User: The site on this CesT family type III secretion chaperone from Pseudomonas entomophila mixes exposed backbone, hydrophobic side chains and charges of both signs. How can an antibody Fv suit them all?

Target: MKSVFYSEVLRLHEHVGLSYEGSARDLDFAISVDGKFSVRLTECPTDYLVMSSVLSEVRADLALSLMRLNLVDEVASQYVFAVTSAGERLVIWRRMSEEDLKHHSLRDVFDEFADKCDAVLVGLNAPCC

Starting Fv: VH: QVQLQQPGAELVKPGASVKMSCKASGYTFTRSFMTWVKQRPGQGLEWIGDINAGDGKTNYNEKFKSKATLTVDTSSSTAYMQLRSLTSEDSAVYYCARYNGSGKYILDPIMYWGQGTSVTVSS VL: DIVLTQSPVSLAVSLGQRATISCRASESVDKFGDDLMYWYQQKPGQAPKLLIYRASKLKSGIPARFSGSGSRTDFTLTIHPVEADDVATYYCQQLKETPWTFGGGTKLEIK

Folding the sequences together gives this model.
């Protein structure tokens, strides 16, 4: 039995010019982008595919500002900002159900997520306003 | 599945050049990087460089930049390494190893190794 | 360049006992939240065989008696219980940044 997740993962790899060589079940892989960050995709037991990236060390003076990015203000915003379990690195993640992938291809979601990661990294390195 | 076929041995004279092959099968050759590693007898492993099989771009360890030239022939799914100005210090086993990547993107870096080519430089 | 220092250079272990091999990096091999440290087994006349990838992940087909642990700069390969087939040289490798570098190797023998 091939899931919608597996089919979409194959299409994502074709889109970025890679060949997926992993299991059709319990999807867990990472794609490095421009040597700047890595996007990890993990299939969770609750029928979600989670897309995540560990970005940079967290500065204490930015922690509150980062938490404000999690405010619910739009239905389309599905990004979550967090810290690693050791508490020292910024993580951005989102999840997708099979129903979500009926309306948005995984490759489009990946491109949007990667653009978001890049924008966050640029913002973190910018001079303070 | 992934298979990398290398010739077993090369006997060459000091000052000459040698070009060795690494023929790939079991995957899409142009969606990969081919890397090369040197191992002298009883010694450790040294990374020489890699080549993007999709576009031919190379990245060399500075130590080997004047010694090695990496190329690919996509029509035969074969990577090549040429070593020039051979000395006794070039006597070693040379491995090719592959990882999955396409320019901007690299998938889970895991290397798959060939069995190596033993190069002996003697007069 | 990231220098990897393995210890011991060699060790002898009785069958059924535990072998512990250390690899210490001159700087962190963490990249994007993954420790890009790899362990290989090499027998004479053979290519390196991958045992452990990303510090602690067991390669498919490798017996569970091999395990990897550690983070950032300090890593350990553990073999328990040691079997006769484990006589080999073991190498660590980092893939955090080029040049890719290897440890100097650890030779395991049965006493």
């Amino acid at each position: 039995m091939k899931s919608v997740f597996y089919s979409e993962v194959l299409r994502l790899h074709e889109h970025v010019g890679l060949s997926y060589e992993g299991s059709a079940r319990d999807l867990d892989f990472a794609i490095s982008v421009d040597g700047k960050f890595s996007v990890r995709l993990t299939e969770c037991p609750t029928d979600y595919l989670v897309m995540s990236s560990v970005l940079s060390e967290v500065r204490a003076d930015l922690a509150l500002s980062l938490m404000r990015l999690n405010l619910v203000d739009e239905v389309a915003s599905q990004y979550v900002f967090a810290v690693t379990s050791a508490g020292e690195r910024l993580v951005i993640w989102r999840r997708m159900s099979e129903e979500d992938l009926k309306h948005h291809s995984l490759r489009d979601v990946f491109d949007e997520f990667a653009d978001k990661c890049d924008a966050v990294l640029v913002g973190l390195n910018a001079p303070c306003c | 599945q992934v298979q990398l076929q290398q010739p077993g041995a090369e006997l060459v004279k000091p000052g000459a050049s040698v070009k060795m092959s690494c023929k790939a099968s079991g995957y899409t050759f142009t969606r990969s990087f081919m890397t090369w590693v040197k191992q002298r007898p009883g010694q450790g492993l040294e990374w020489i460089g890699d080549i993007n099989a999709g576009d031919g771009k190379t990245n060399y360890n500075e130590k080997f930049k004047s010694k090695a030239t990496l190329t690919v022939d996509t029509s035969s799914s074969t990577a090549y390494m040429q070593l020039r100005s051979l000395t006794s210090e070039d006597s070693a086993v040379y491995y090719c190893a592959r990882y999955n990547g396409s320019g901007k993107y690299i998938l889970d870096p895991i290397m798959y190794w060939g069995q190596g080519t033993s190069v002996t430089v003697s007069s | 360049d990231i220098v990897l220092t393995q210890s011991p250079v060699s060790l002898a272990v009785s069958l059924g006992q535990r072998a512990t091999i250390s690899c210490r990096a001159s700087e962190s091999v963490d990249k994007f939240g993954d420790d890009l440290m790899y362990w290989y087994q090499q027998k004479p006349g053979q290519a390196p065989k991958l045992l452990i990838y990303r510090a602690s992940k067991l390669k498919s087909g490798i017996p569970a008696r091999f395990s990897g642990s550690g983070s950032r700069t300090d890593f350990t390969l553990t073999i328990h219980p040691v079997e006769a087939d484990d006589v080999a040289t073991y190498y660590c490798q980092q893939l955090k940044e080029t040049p890719w570098t290897f440890g100097g190797g650890t030779k395991l023998e049965i006493k």

Expert: It has to compensate for the water it displaces from polar groups while fitting closely against the nonpolar ones. Every structure and every swap's effect here is inferred from computational prediction, not measured. H: and L: mark the binder's heavy and light chains, and target residues have no prefix. Numbering runs sequentially along each chain, without an antibody scheme.

User: Taking the start as the baseline, is binding preserved in H:K104Q/H:I106Y/L:M37L?

Expert: No, predicted binding is greatly reduced. In CDR-H3, H:K104 forms a salt bridge with D34 and H:I106 pairs backbone to backbone with S32, while L:M37 makes no steady contact. Neutral glutamine cannot keep that bridge, which may contribute, but this design has no reliable pose to inspect.

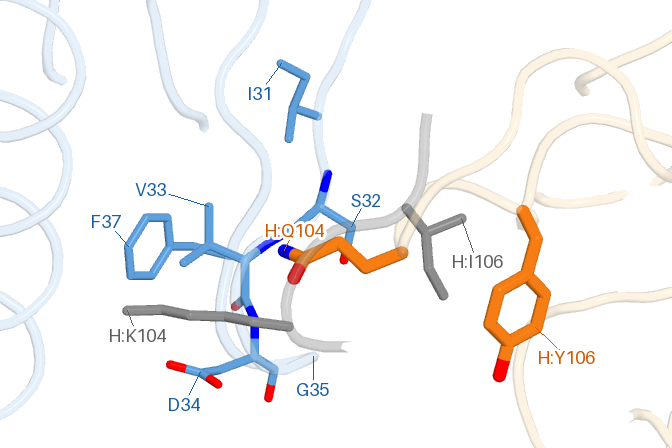
H:K104Q/H:I106Y overlaid on the baseline pose near S32 and D34, with old side chains gray, new ones orange and target residues blue. These views use one predicted model apiece and draw its polar contacts as dashes; the text counts only contacts that most of the models share.

User: What is the expected affinity change for H:I106Q/H:L107E/L:F32D?

Expert: A predicted decrease. H:Q106 keeps the backbone bond to S32. H:E107 hydrogen-bonds to H13 but lacks leucine's contact with L18, and L:D32 in CDR-L1 trades aromatic packing along G35 to S38 for a salt bridge with R89. The new polar contacts apparently do not repay the lost packing.

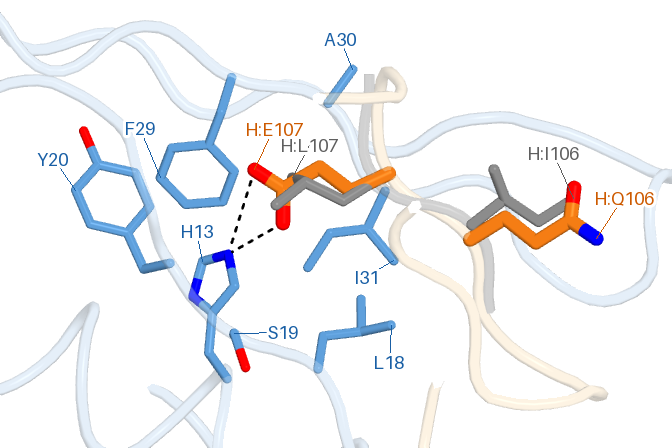
H:L107E/H:I106Q beside H13, L18 and F29.

User: For H:R31N/H:N100Q/H:K104R, which way does binding move?

Expert: Upward: predicted binding improves, and this design becomes the baseline. In CDR-H1, H:N31 gives up arginine's bridge to E14 and contacts with L18, but hydrogen-bonds to the G17 backbone. H:Q100 keeps the bond to the S19 backbone, adding packing there and a hydrogen bond to E21. H:R104 retains the D34 contacts. Glutamine's longer reach may help, though the three swaps cannot be separated.

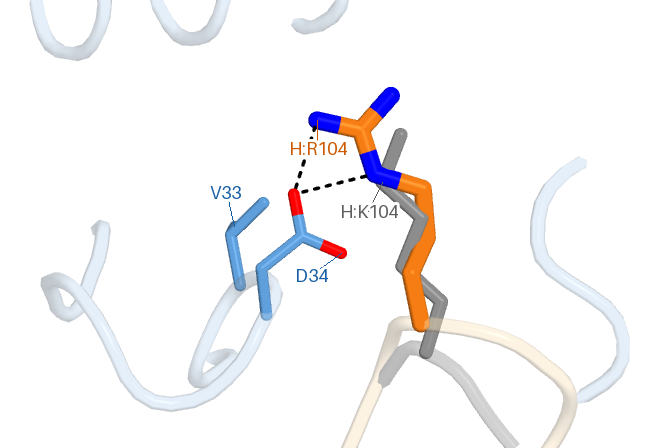
H:K104R beside V33 and D34.

User: What would you anticipate from H:Y105R/H:L107M/L:D34N?

Expert: A steep decline in modelled binding. In the baseline, H:Y105 nestles among V16, I31, V33 and F110, H:L107 rests against H13, and L:D34 pairs with R40. No dependable pose emerges, but placing a charge in a hydrophobic patch and removing a salt bridge are both plausible costs.

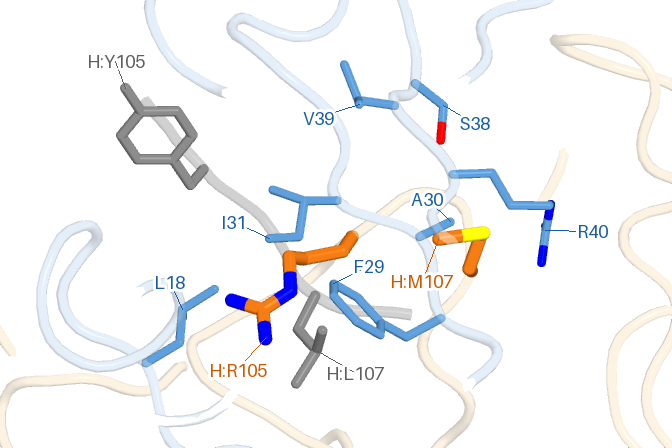
H:Y105R/H:L107M overlaid on the baseline pose near L18, F29 and I31.

User: Does H:Q100R/L:D30Y bind more tightly than the baseline?

Expert: No, it is predicted to bind far less tightly. The swaps replace the glutamine linking S19 and E21 and the CDR-L1 acid paired with R89. Either loss could matter, and where the larger replacements sit is uncertain.

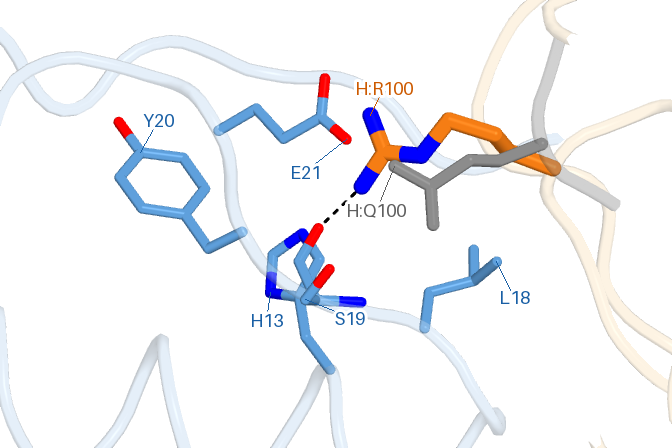
H:Q100R with L18, S19 and E21.

User: Does binding hold up in H:R104Y/H:P109G?

Expert: No, computed binding falls sharply, and there is no trustworthy pose. Tyrosine cannot reproduce the salt bridge from H:R104 to D34. H:P109 has no consistent target contact, but exchanging rigid proline for glycine may loosen CDR-H3.

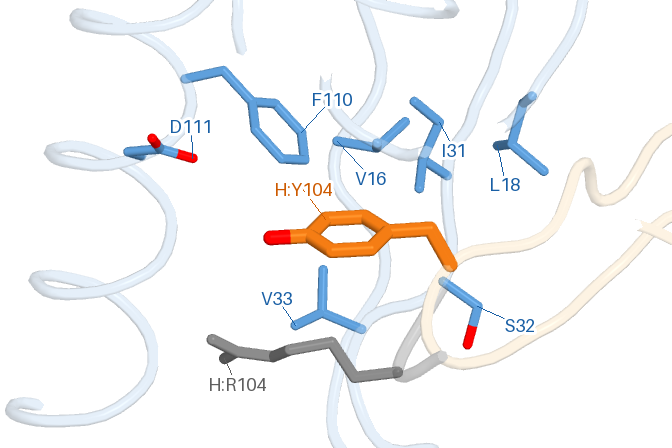
H:R104Y overlaid on the baseline pose, with I31, V33 and F110.

User: What affinity change is expected for H:Y105V/H:Y112F?

Expert: A large predicted decrease. H:V105 reaches only I31, losing V16, V33 and F110, so it seems too small for the patch. H:F112 also lacks the hydroxyl that hydrogen-bonds to E21, so both swaps may contribute.

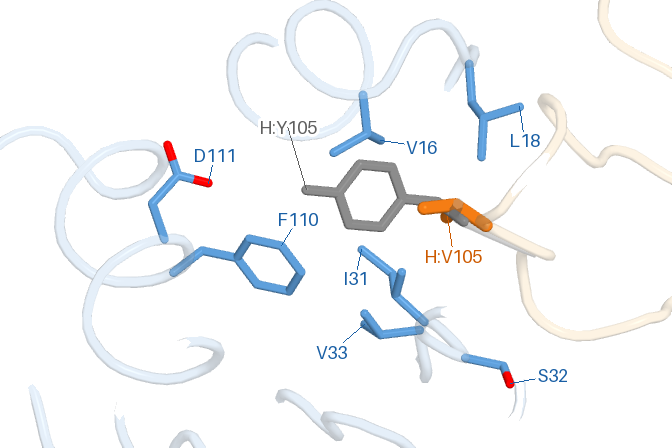
H:Y105V with V16, I31, V33 and F110.

User: In which direction does H:S102Q/H:R104Y/H:D108G shift binding?

Expert: Downward: predicted binding deteriorates greatly. In the baseline, H:S102 lies against G17, H:R104 bridges to D34, and H:D108 hydrogen-bonds to the A30 backbone. The new pose is unresolved, so crowding, lost charge and added flexibility are only possibilities. H:R104Y again appears in a design that fares badly, though never on its own.

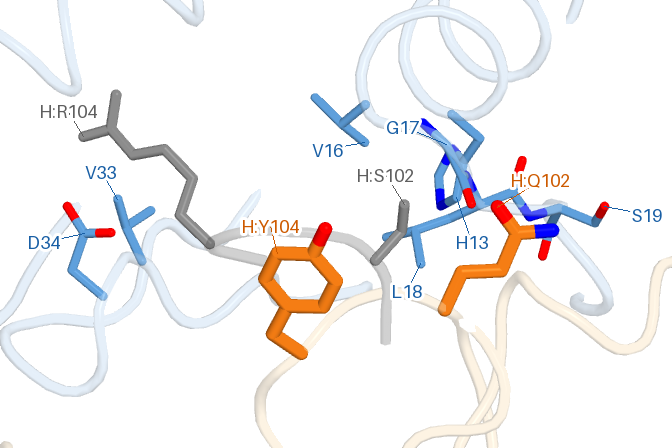
H:R104Y/H:S102Q overlaid on the baseline pose near G17 and D34.

User: What outcome would you anticipate for H:G101L/L:F32D/L:K57L?

Expert: A large decline in predicted binding. H:L101 only grazes L18, as glycine does. L:D32 makes glancing contacts in place of the ring's packing along G35 to S38, and L:L57 in CDR-L2 exchanges a salt bridge with D28 for packing against R40. The bridge from L:D34 to R40 also disappears, suggesting a broadly weakened light-chain grip.

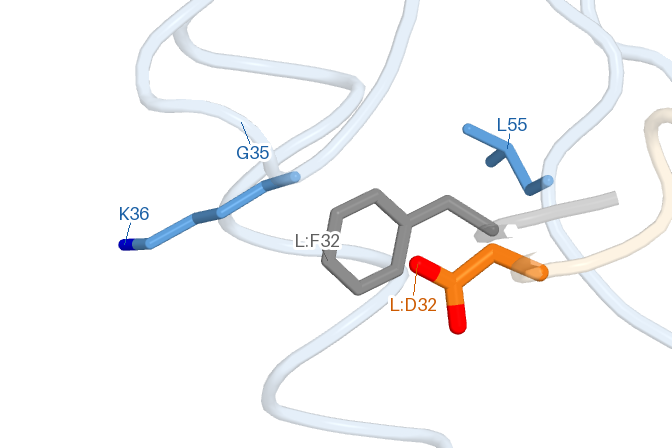
L:F32D near G35, K36 and L55, with the old binder overlaid on the new pose.

User: Is H:S32F/L:D30Y a tighter binder than the baseline?

Expert: No, it is modelled as much weaker. H:S32 in CDR-H1 has no lasting target contact, and a bulky ring there might disturb the loop. Tyrosine at L:30 again removes the charge that pairs with R89, a plausible cost. Without a credible pose, the contacts cannot settle which matters.

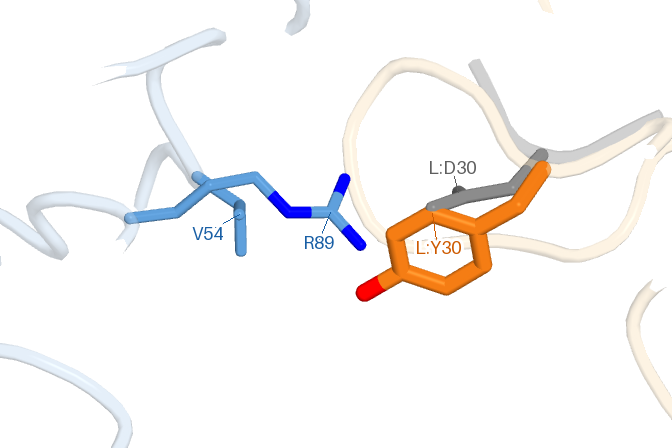
L:D30Y overlaid on the baseline pose near V54 and R89.

User: Is binding preserved in L:F32L/L:G33K?

Expert: No, predicted binding is much reduced. L:L32 keeps only F37 of phenylalanine's partners, while L:K33 leans on V54, which glycine merely brushes. Leucine may lack the breadth of the ring, and lysine brings positive charge near R89, another possible cost.

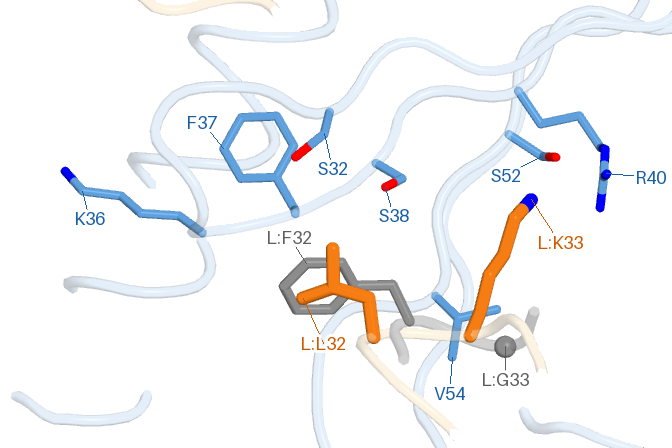
L:F32L/L:G33K with K36, F37, S38 and V54.

User: What is the expected affinity change for H:L107I/L:G33W?

Expert: A computed decrease. H:I107 adds L18 and I31 to the H13 contact, and L:W33 settles against V54 and T84. Meanwhile H:D108 loses its packing with A30, and L:F32 its packing with G35. The contacts do not clearly explain the drop, though replacing glycine with tryptophan may strain CDR-L1.

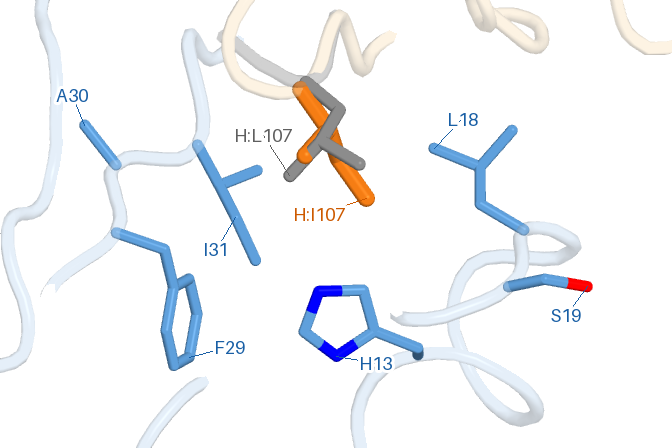
H:L107I with H13, L18 and I31.

User: Which way does binding go with H:R98K/H:I106W?

Expert: Downward: modelled binding deteriorates severely. In the baseline, H:R98 forms a salt bridge with E21, and H:I106 bonds to S32 through its backbone. Lysine keeps the charge but changes the reach and hydrogen-bonding geometry, while tryptophan might crowd the backbone pairing. The pose is too uncertain to confirm either idea.

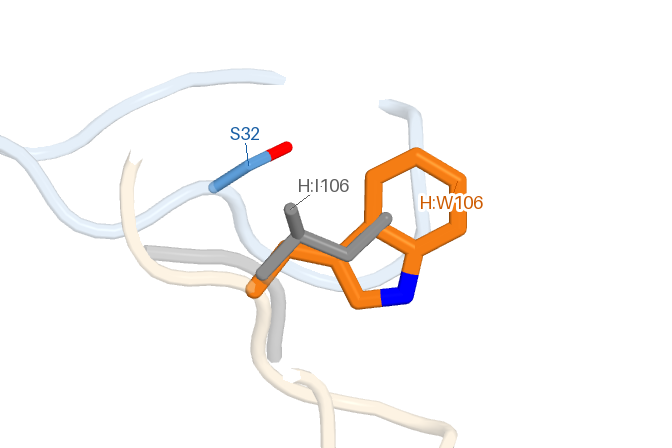
H:I106W beside S32.

User: What would you anticipate from H:S102A/L:D30E?

Expert: An improvement in predicted binding, making this the baseline. H:A102 still lies against G17, L:E30 still pairs with R89, and H:D108 loses a hydrogen bond to A30 while keeping their backbone pairing. These contacts do not explain the gain. Alanine may avoid burying an unpartnered hydroxyl, or glutamate may reach R89 more comfortably, but neither swap is isolated.

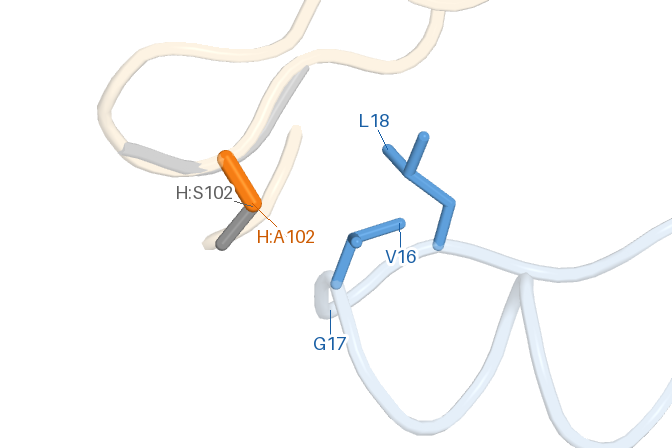
H:S102A with V16, G17 and L18.

User: Which design is best overall?

Expert: This last one, carrying H:R31N/H:N100Q/H:S102A/H:K104R/L:D30E. It is predicted to bind far better than the start, with a confidently modelled interface.

Final Fv: VH: QVQLQQPGAELVKPGASVKMSCKASGYTFTNSFMTWVKQRPGQGLEWIGDINAGDGKTNYNEKFKSKATLTVDTSSSTAYMQLRSLTSEDSAVYYCARYQGAGRYILDPIMYWGQGTSVTVSS VL: DIVLTQSPVSLAVSLGQRATISCRASESVEKFGDDLMYWYQQKPGQAPKLLIYRASKLKSGIPARFSGSGSRTDFTLTIHPVEADDVATYYCQQLKETPWTFGGGTKLEIK

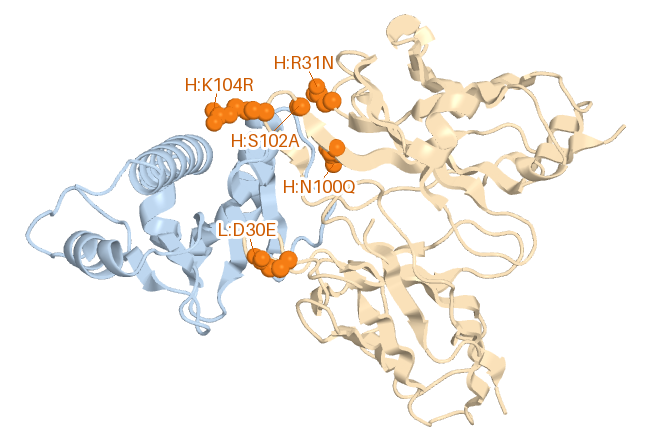
The final complex, with the target pale blue, the binder pale orange and side chains that differ from the start as orange spheres.

User: What does this target want from a binder?

Expert: The predictions favor a CDR-H3 whose backbone at H:104, H:106 and H:108 pairs with D34, S32 and A30. Its side chains then supply a positive charge at H:104 for D34, a large aromatic at H:105 for V16, I31, V33 and F110, and leucine at H:107 for H13 and L18. Around G17 to E21, the favored set is asparagine at H:31, arginine at H:98, glutamine at H:100 and a small residue at H:102.

On the light chain, they favor acids at L:30 and L:34 facing R89 and R40, phenylalanine at L:32 across K36 to S38, and basic residues at L:54 and L:57 reaching D28, despite nearby R40.

They disfavor designs that remove those salt bridges, shrink or charge the aromatic positions, add bulk at H:106 or L:33, or put glycine at H:108 or H:109. Since every design combines swaps, each preference at a single position remains an inference.